Side-chain changes in a minibinder designed against a putative quinol monooxygenase

Target, a putative quinol monooxygenase from Pseudooceanicola: MSGKAIVVKFSCTAEQIEEFVKTAIGHAAKVRTEEGCLRCDVLRPDDDPNSVYLYELFKSPEALKEHAAMPYMKDFGAAIQKMVESRHRVDVTLQN

Starting binder, 84 residues: SAAEAEIERGLAAINRLIAKYAGDGETVHAAKRTRNLLEQQWGDAKSREQLEEVAEFAEEIRESYEKALETGDTSLINNIPIPV

A model of the two together, with the target as the first chain:
């Protein structure tokens, strides 16, 4: 019954952060077309200009698995592989 | 575990490529960044499912790096998607 979400932090160089943000926004638009996607947000920390958080919320663990199998997931991973200096993911369950 | 063995094989392929192409700064830089990302993802894994995801990334790394080593085409290491 509870939504299943992921929170991913990416860190980039100052030279590539703006291109990364544009790429992430395009990716998020594709994710939002998934029937099981409730939201996919691209967030920039106020105090860290070279990081981006993705907040992605899915209806269920099954929807998250379907999301992970989408072909554009590899497209996004390939597009960003030269831009990203670090990546950290936390899988979370919505509590409200 | 089988997942950790696959991760170690991915790291070994990266290290072999770095050693072979030590005079190619661009190739070495890309390989070191990939190694750092794999190590970070491994250190962040808290569950069996997460560890299996790290192993999948490592398998793609191993396949691409081994092909680059076999063919001499180092551009192949630039085609590995980062897990999202």

The site spans a target helix carrying M73 to K82 and the following strand, which carries E85 to H88. Binder helix 2 lies along the strand and the end of that helix, using R33, N36, L37, Q40 and D44. The binder's C-terminal loop runs beside the target helix, with its last residue against target F10, M73 and F76, while binder E60 forms a salt bridge with target K74.

All structures and binding outcomes here come from computation, not experiment. Each step modifies the incumbent, the best design so far. Residues belong to the binder unless marked as the target's.

1. W42R+I80V is predicted to stabilize the complex and becomes the incumbent. Position 42, in helix 2, has no lasting contact with the target as either tryptophan or arginine. In the loop, I80 grazes target G77 and Q81, and V80 only the latter. These contacts do not explain the gain, and neither change is tested alone.

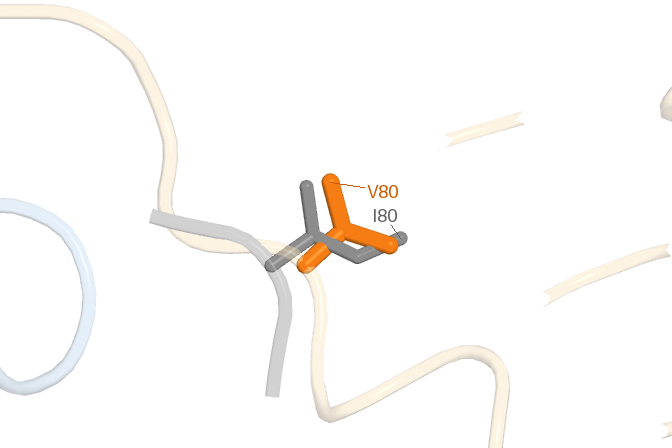
Close-up of I80V, with the old side chain gray and the new one orange; target residues, blue in other close-ups, are too distant to be drawn. In every panel, a dashed line is a polar contact in that particular model; some don't hold up in repeat predictions, and the text doesn't count them.

2. I82V leaves predicted binding about the same and is not kept. Either loop residue forms a main-chain hydrogen bond with target G77 and rests against target I80 and Q81. The shorter valine gives up packing against target G77 and V84, apparently at little cost.

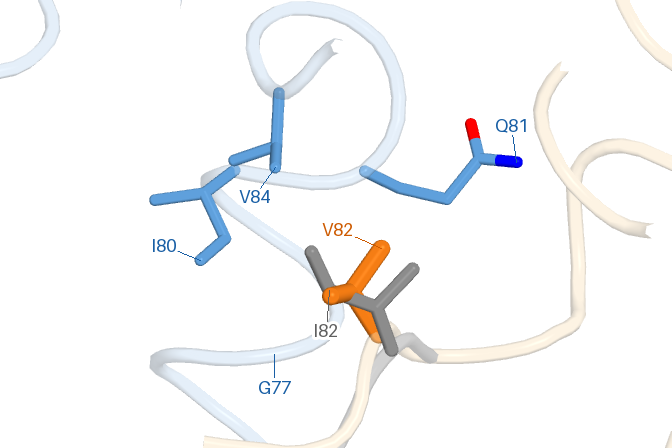
I82V with target G77, I80, Q81 and V84.

3. E60L+P83V is computed to be unfavorable and is discarded. Leucine in helix 3 cannot maintain the salt bridge to target K74. In the loop, V83 loses the backbone hydrogen bond that proline makes to target R87, although Q41 now packs against that arginine. Either loss could be responsible, as could a loop less restrained without proline.

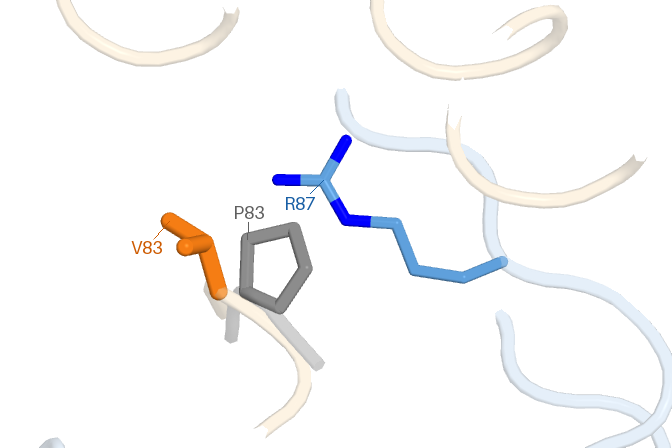
P83V beside target R87.

4. R33K is neutral in the prediction, so the incumbent stands. In the incumbent, this helix 2 arginine lies against target K82 and E85. Lysine retains the contact with target E85 and hydrogen-bonds to the backbone of target Q81 and V84, suggesting that either long, positive side chain suits the end of the target helix.

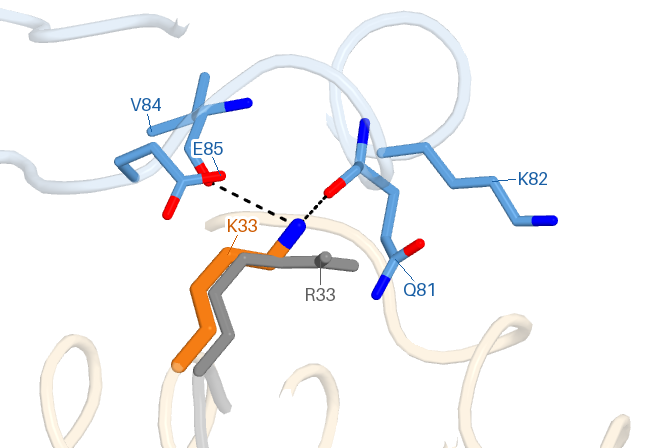
R33K with target Q81, K82, V84 and E85.

5. N78E makes no appreciable difference to computed binding and is not adopted. Asparagine in helix 4 already leans on target K82, and glutamate adds a salt bridge to it. The attraction may only just repay the cost of drawing the charges away from water.

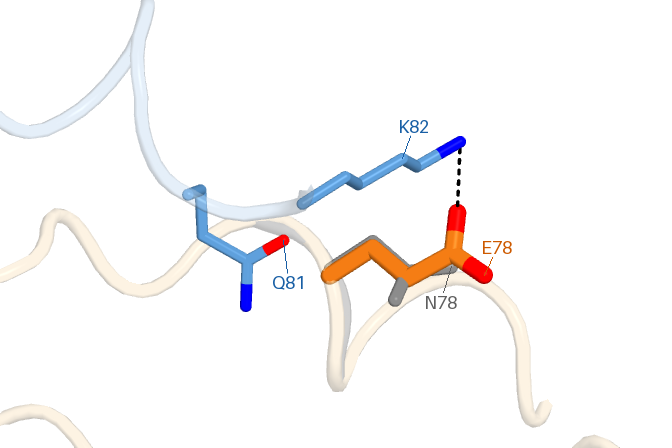
N78E with target Q81 and K82.

6. Q40N+V80I+I82V is a far better predicted binder, and all three changes are carried forward. In helix 2, N40 preserves glutamine's hydrogen bond to the target R87 backbone and its packing against target S86 and H88, while adding packing against target R87. The restored I80 still only brushes target Q81, and V82 behaves as in step 2, where it is neutral alone. A closer fit of the shorter amide to the strand is plausible, but the gain belongs to the combination.

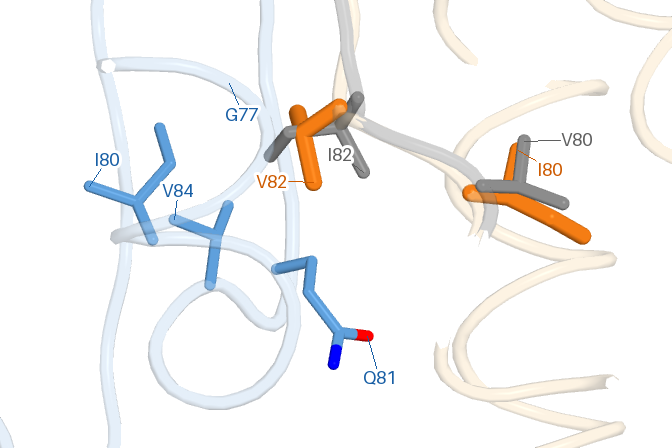
I82V and V80I with target G77, I80, Q81 and V84.

7. R33M+Q50N+E60K is predicted to destabilize the complex strongly and is dropped. Methionine lies against target K82, M83 and V84 but cannot donate arginine's hydrogen bond to the target Q81 backbone. K60 abolishes the salt bridge by taking the same charge as target K74, and N50, in helix 3, loses a faint contact with target D91. New backbone hydrogen bonds from I77 and I80 to target Q81 apparently fail to compensate.

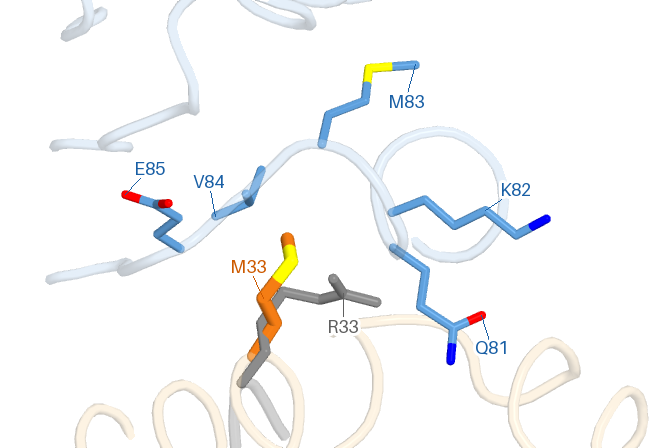
R33M with target Q81, K82, M83, V84 and E85.

8. N78E+V82F gives a poorer predicted binder and is set aside. E78 again pairs with target K82. F82 retains the main-chain bond to target G77 and extends to target R87, while the P83 backbone loses its hydrogen bond to that arginine. D44 and Q50 gain contacts with target R89 and D91, respectively. Because N78E is neutral on an earlier incumbent, the bulky ring is the likelier cause.

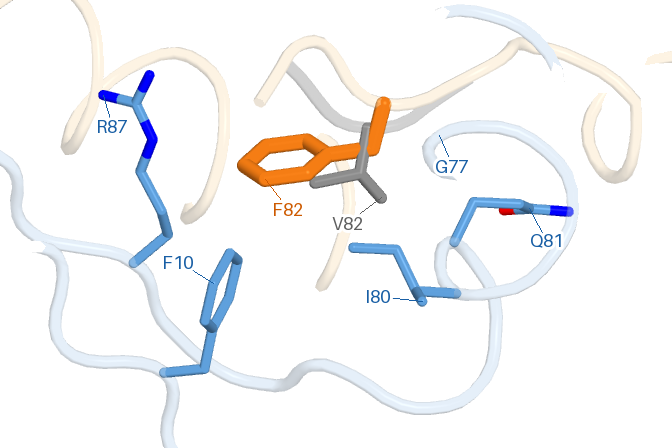
V82F with target F10, G77, I80, Q81 and R87.

9. R33A+E49A+N78Q is computed to be unfavorable, and the incumbent remains. Alanine is too short to reproduce the hydrogen bond from R33 to target Q81 or its packing against target K82, V84 and E85. Q78 stays against target K82 but loses a backbone hydrogen bond to target Q81, while I77 gains one. Position 49, in helix 3, makes no persistent contact either way. Truncating R33 is the most plausible cause, though it is not isolated.

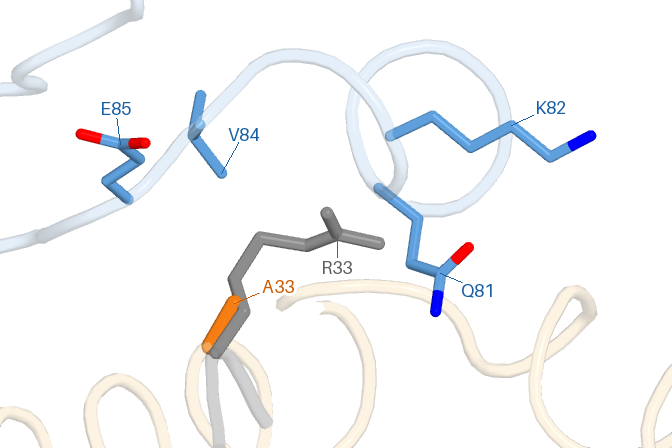
R33A with target Q81, K82, V84 and E85.

10. With H29N+N40Y+N78R, the complex is predicted to be less stable, and the changes are rejected. Tyrosine still meets target S86 and H88 but lacks asparagine's hydrogen bond to the target R87 backbone. N36 also loses its bond to the target E85 backbone, so the ring may disturb how helix 2 sits on the strand. R78 leaves the like-charged target K82 and loses the hydrogen bond to target Q81, while N29 gives up a marginal contact with target E85.

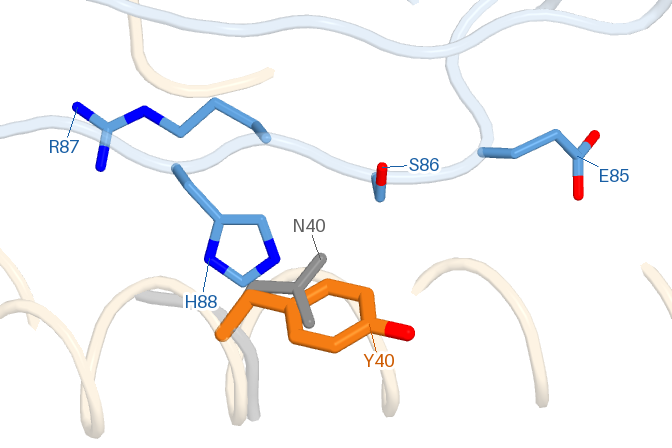
N40Y with target E85, S86, R87 and H88.

11. D44E+P81Q+V82F is a much poorer predicted binder and is not retained. The longer E44 still hydrogen-bonds to target H88, but no longer to the target R89 backbone. In the loop, glutamine trades proline's packing against target G77 and A78 for contact with target K74, whose salt bridge to E60 disappears. F82 touches more of the target than valine does, including target F10 and V84, so broader contact alone does not ensure a better prediction.

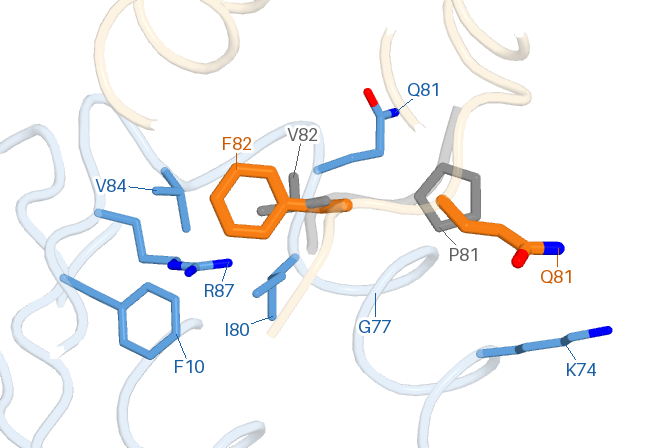
V82F and P81Q with target F10, K74, G77, I80, Q81, V84 and R87.

12. L37M+N78H+P83E is computed to be highly unfavorable and is discarded. In helix 2, M37 extends leucine's contact with target S86 to target V84 and E85. H78 remains against target K82 but loses the backbone hydrogen bond to target Q81, whereas E83 preserves the one to target R87. The contacts do not readily explain so large a decline; the loop may depend on proline's rigidity, which would also fit step 3.

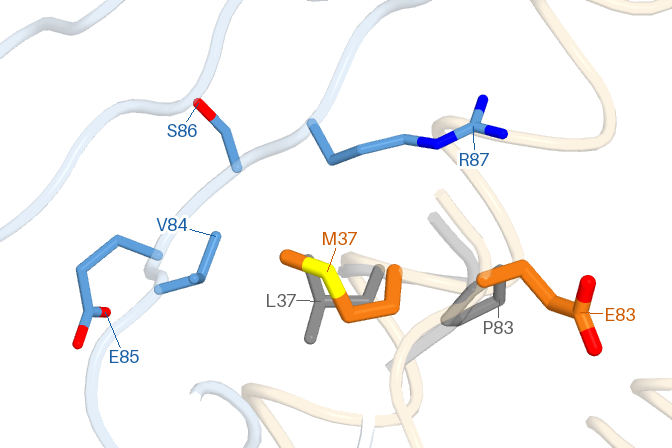
L37M and P83E with target V84, E85, S86 and R87.

13. L37P+N40Q+P81E is predicted to destabilize the complex severely, leaving the incumbent in place. The original residues contact both the target strand (L37 and N40) and target G77 and A78 (P81). The variant cannot be placed reliably on the target, so its contacts are unknown. Proline lacks the amide hydrogen needed within a helix and may distort helix 2, although the other changes could contribute.

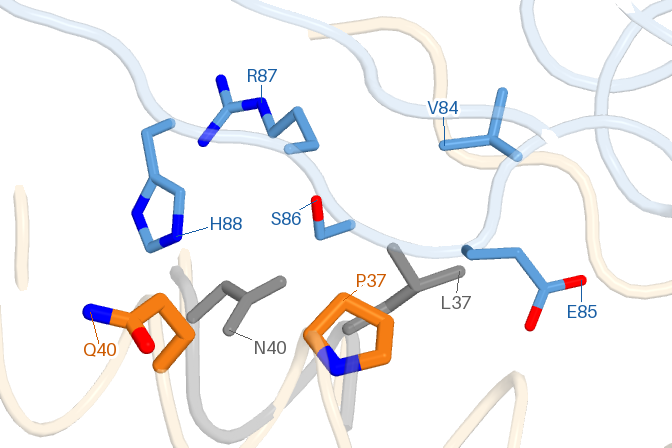
N40Q and L37P, with the variant laid onto the earlier design's pose, beside target V84, E85, S86, R87 and H88.

14. R33E+P81S yields a poorer predicted binder and is dropped. Glutamate cannot donate a hydrogen bond to the target Q81 backbone and holds none of arginine's contacts. N36 also loses its bond to target E85, and N40 its packing against target H88. Serine adds hydrogen bonds to the backbone of target K74 and A78, and Q41 engages target R87, but the losses along helix 2 seem to outweigh these gains.

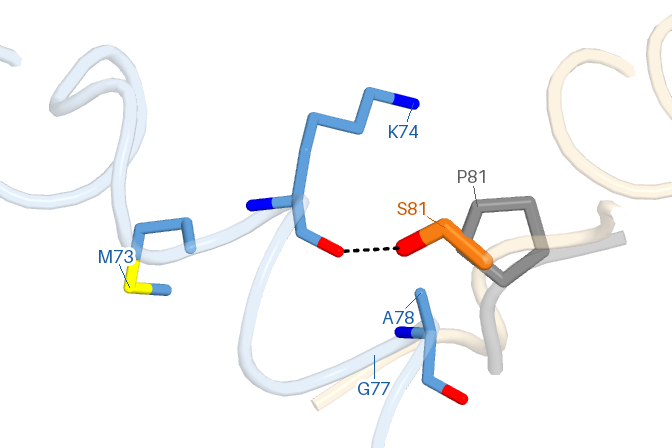
P81S with target M73, K74, G77 and A78.

15. V84E is computed to be favorable and enters the incumbent. The terminal valine rests against target M73 and F76. Glutamate keeps the methionine contact, hydrogen-bonds to target H27 and H67, and adds a bond from its backbone to target R87. This partly hydrophobic pocket thus offers polar partners that valine's side chain cannot use, and satisfying them appears to outweigh repulsion from nearby target E56.

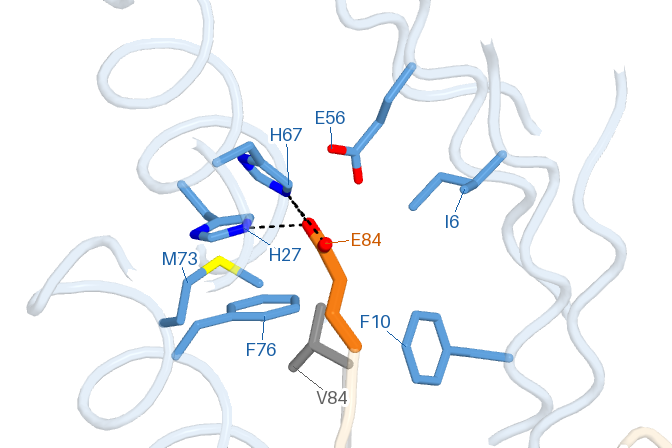
V84E with target I6, F10, H27, E56, H67, M73 and F76.

16. N40Q+E49Y+Q50R is a far poorer predicted binder and is rejected. Q40 keeps the hydrogen bond to the target R87 backbone but no longer packs against that residue. In helix 3, Y49 exchanges a glancing contact with target K65 for one with target D91. R50, unlike glutamine, forms a salt bridge with target D91 and bonds to the target R89 backbone, but brings positive charge close to target R87 and R89. D44 meanwhile loses its salt bridge to target R87. Repulsion and a looser fit at position 40 may both contribute.

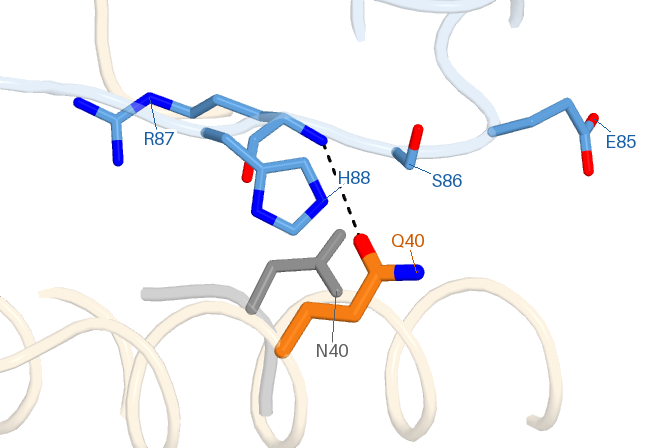
N40Q with target E85, S86, R87 and H88.

The best design is the incumbent from step 15, which differs from the start by Q40N+W42R+I82V+V84E. It is a far better predicted binder than the starting design, and its interface is modelled with confidence.

Final sequence: SAAEAEIERGLAAINRLIAKYAGDGETVHAAKRTRNLLENQRGDAKSREQLEEVAEFAEEIRESYEKALETGDTSLINNIPVPE

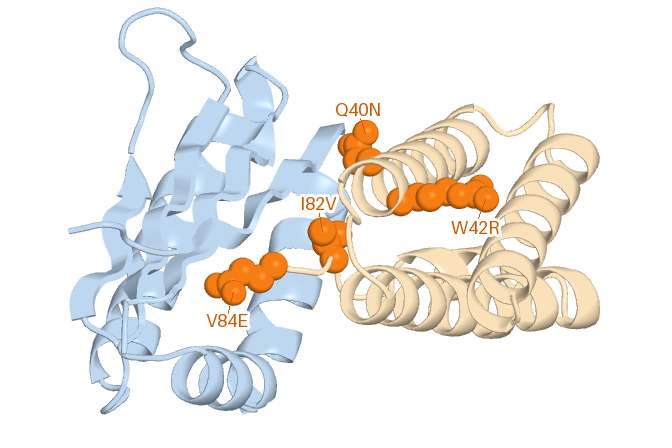
The final complex, with the target pale blue, the binder pale orange and side chains that differ from the start shown as orange spheres.

Along the target strand, the predictions favor a helix whose side chains hydrogen-bond to the target backbone. This means a long, positive donor at 33 (arginine or lysine), short amides at 36 and 40, and aspartate at 44 beside target R87 and H88, with L37 resting against target S86. Along the target helix, they favor an acid at 60 opposite target K74 and a loop with prolines at 81 and 83 flanking valine or isoleucine at 82. The clearest single preference is glutamate at 84, which reaches target H27 and H67.

The features to avoid come from combined changes and are therefore less certain. The predictions disfavor designs with aromatic bulk at 40 or 82, proline at 37, replacement of either loop proline, loss of the positive charge at 33 or the negative charge at 60, or an added arginine near target R87 and R89. An extra salt bridge from position 78 brings no predicted benefit.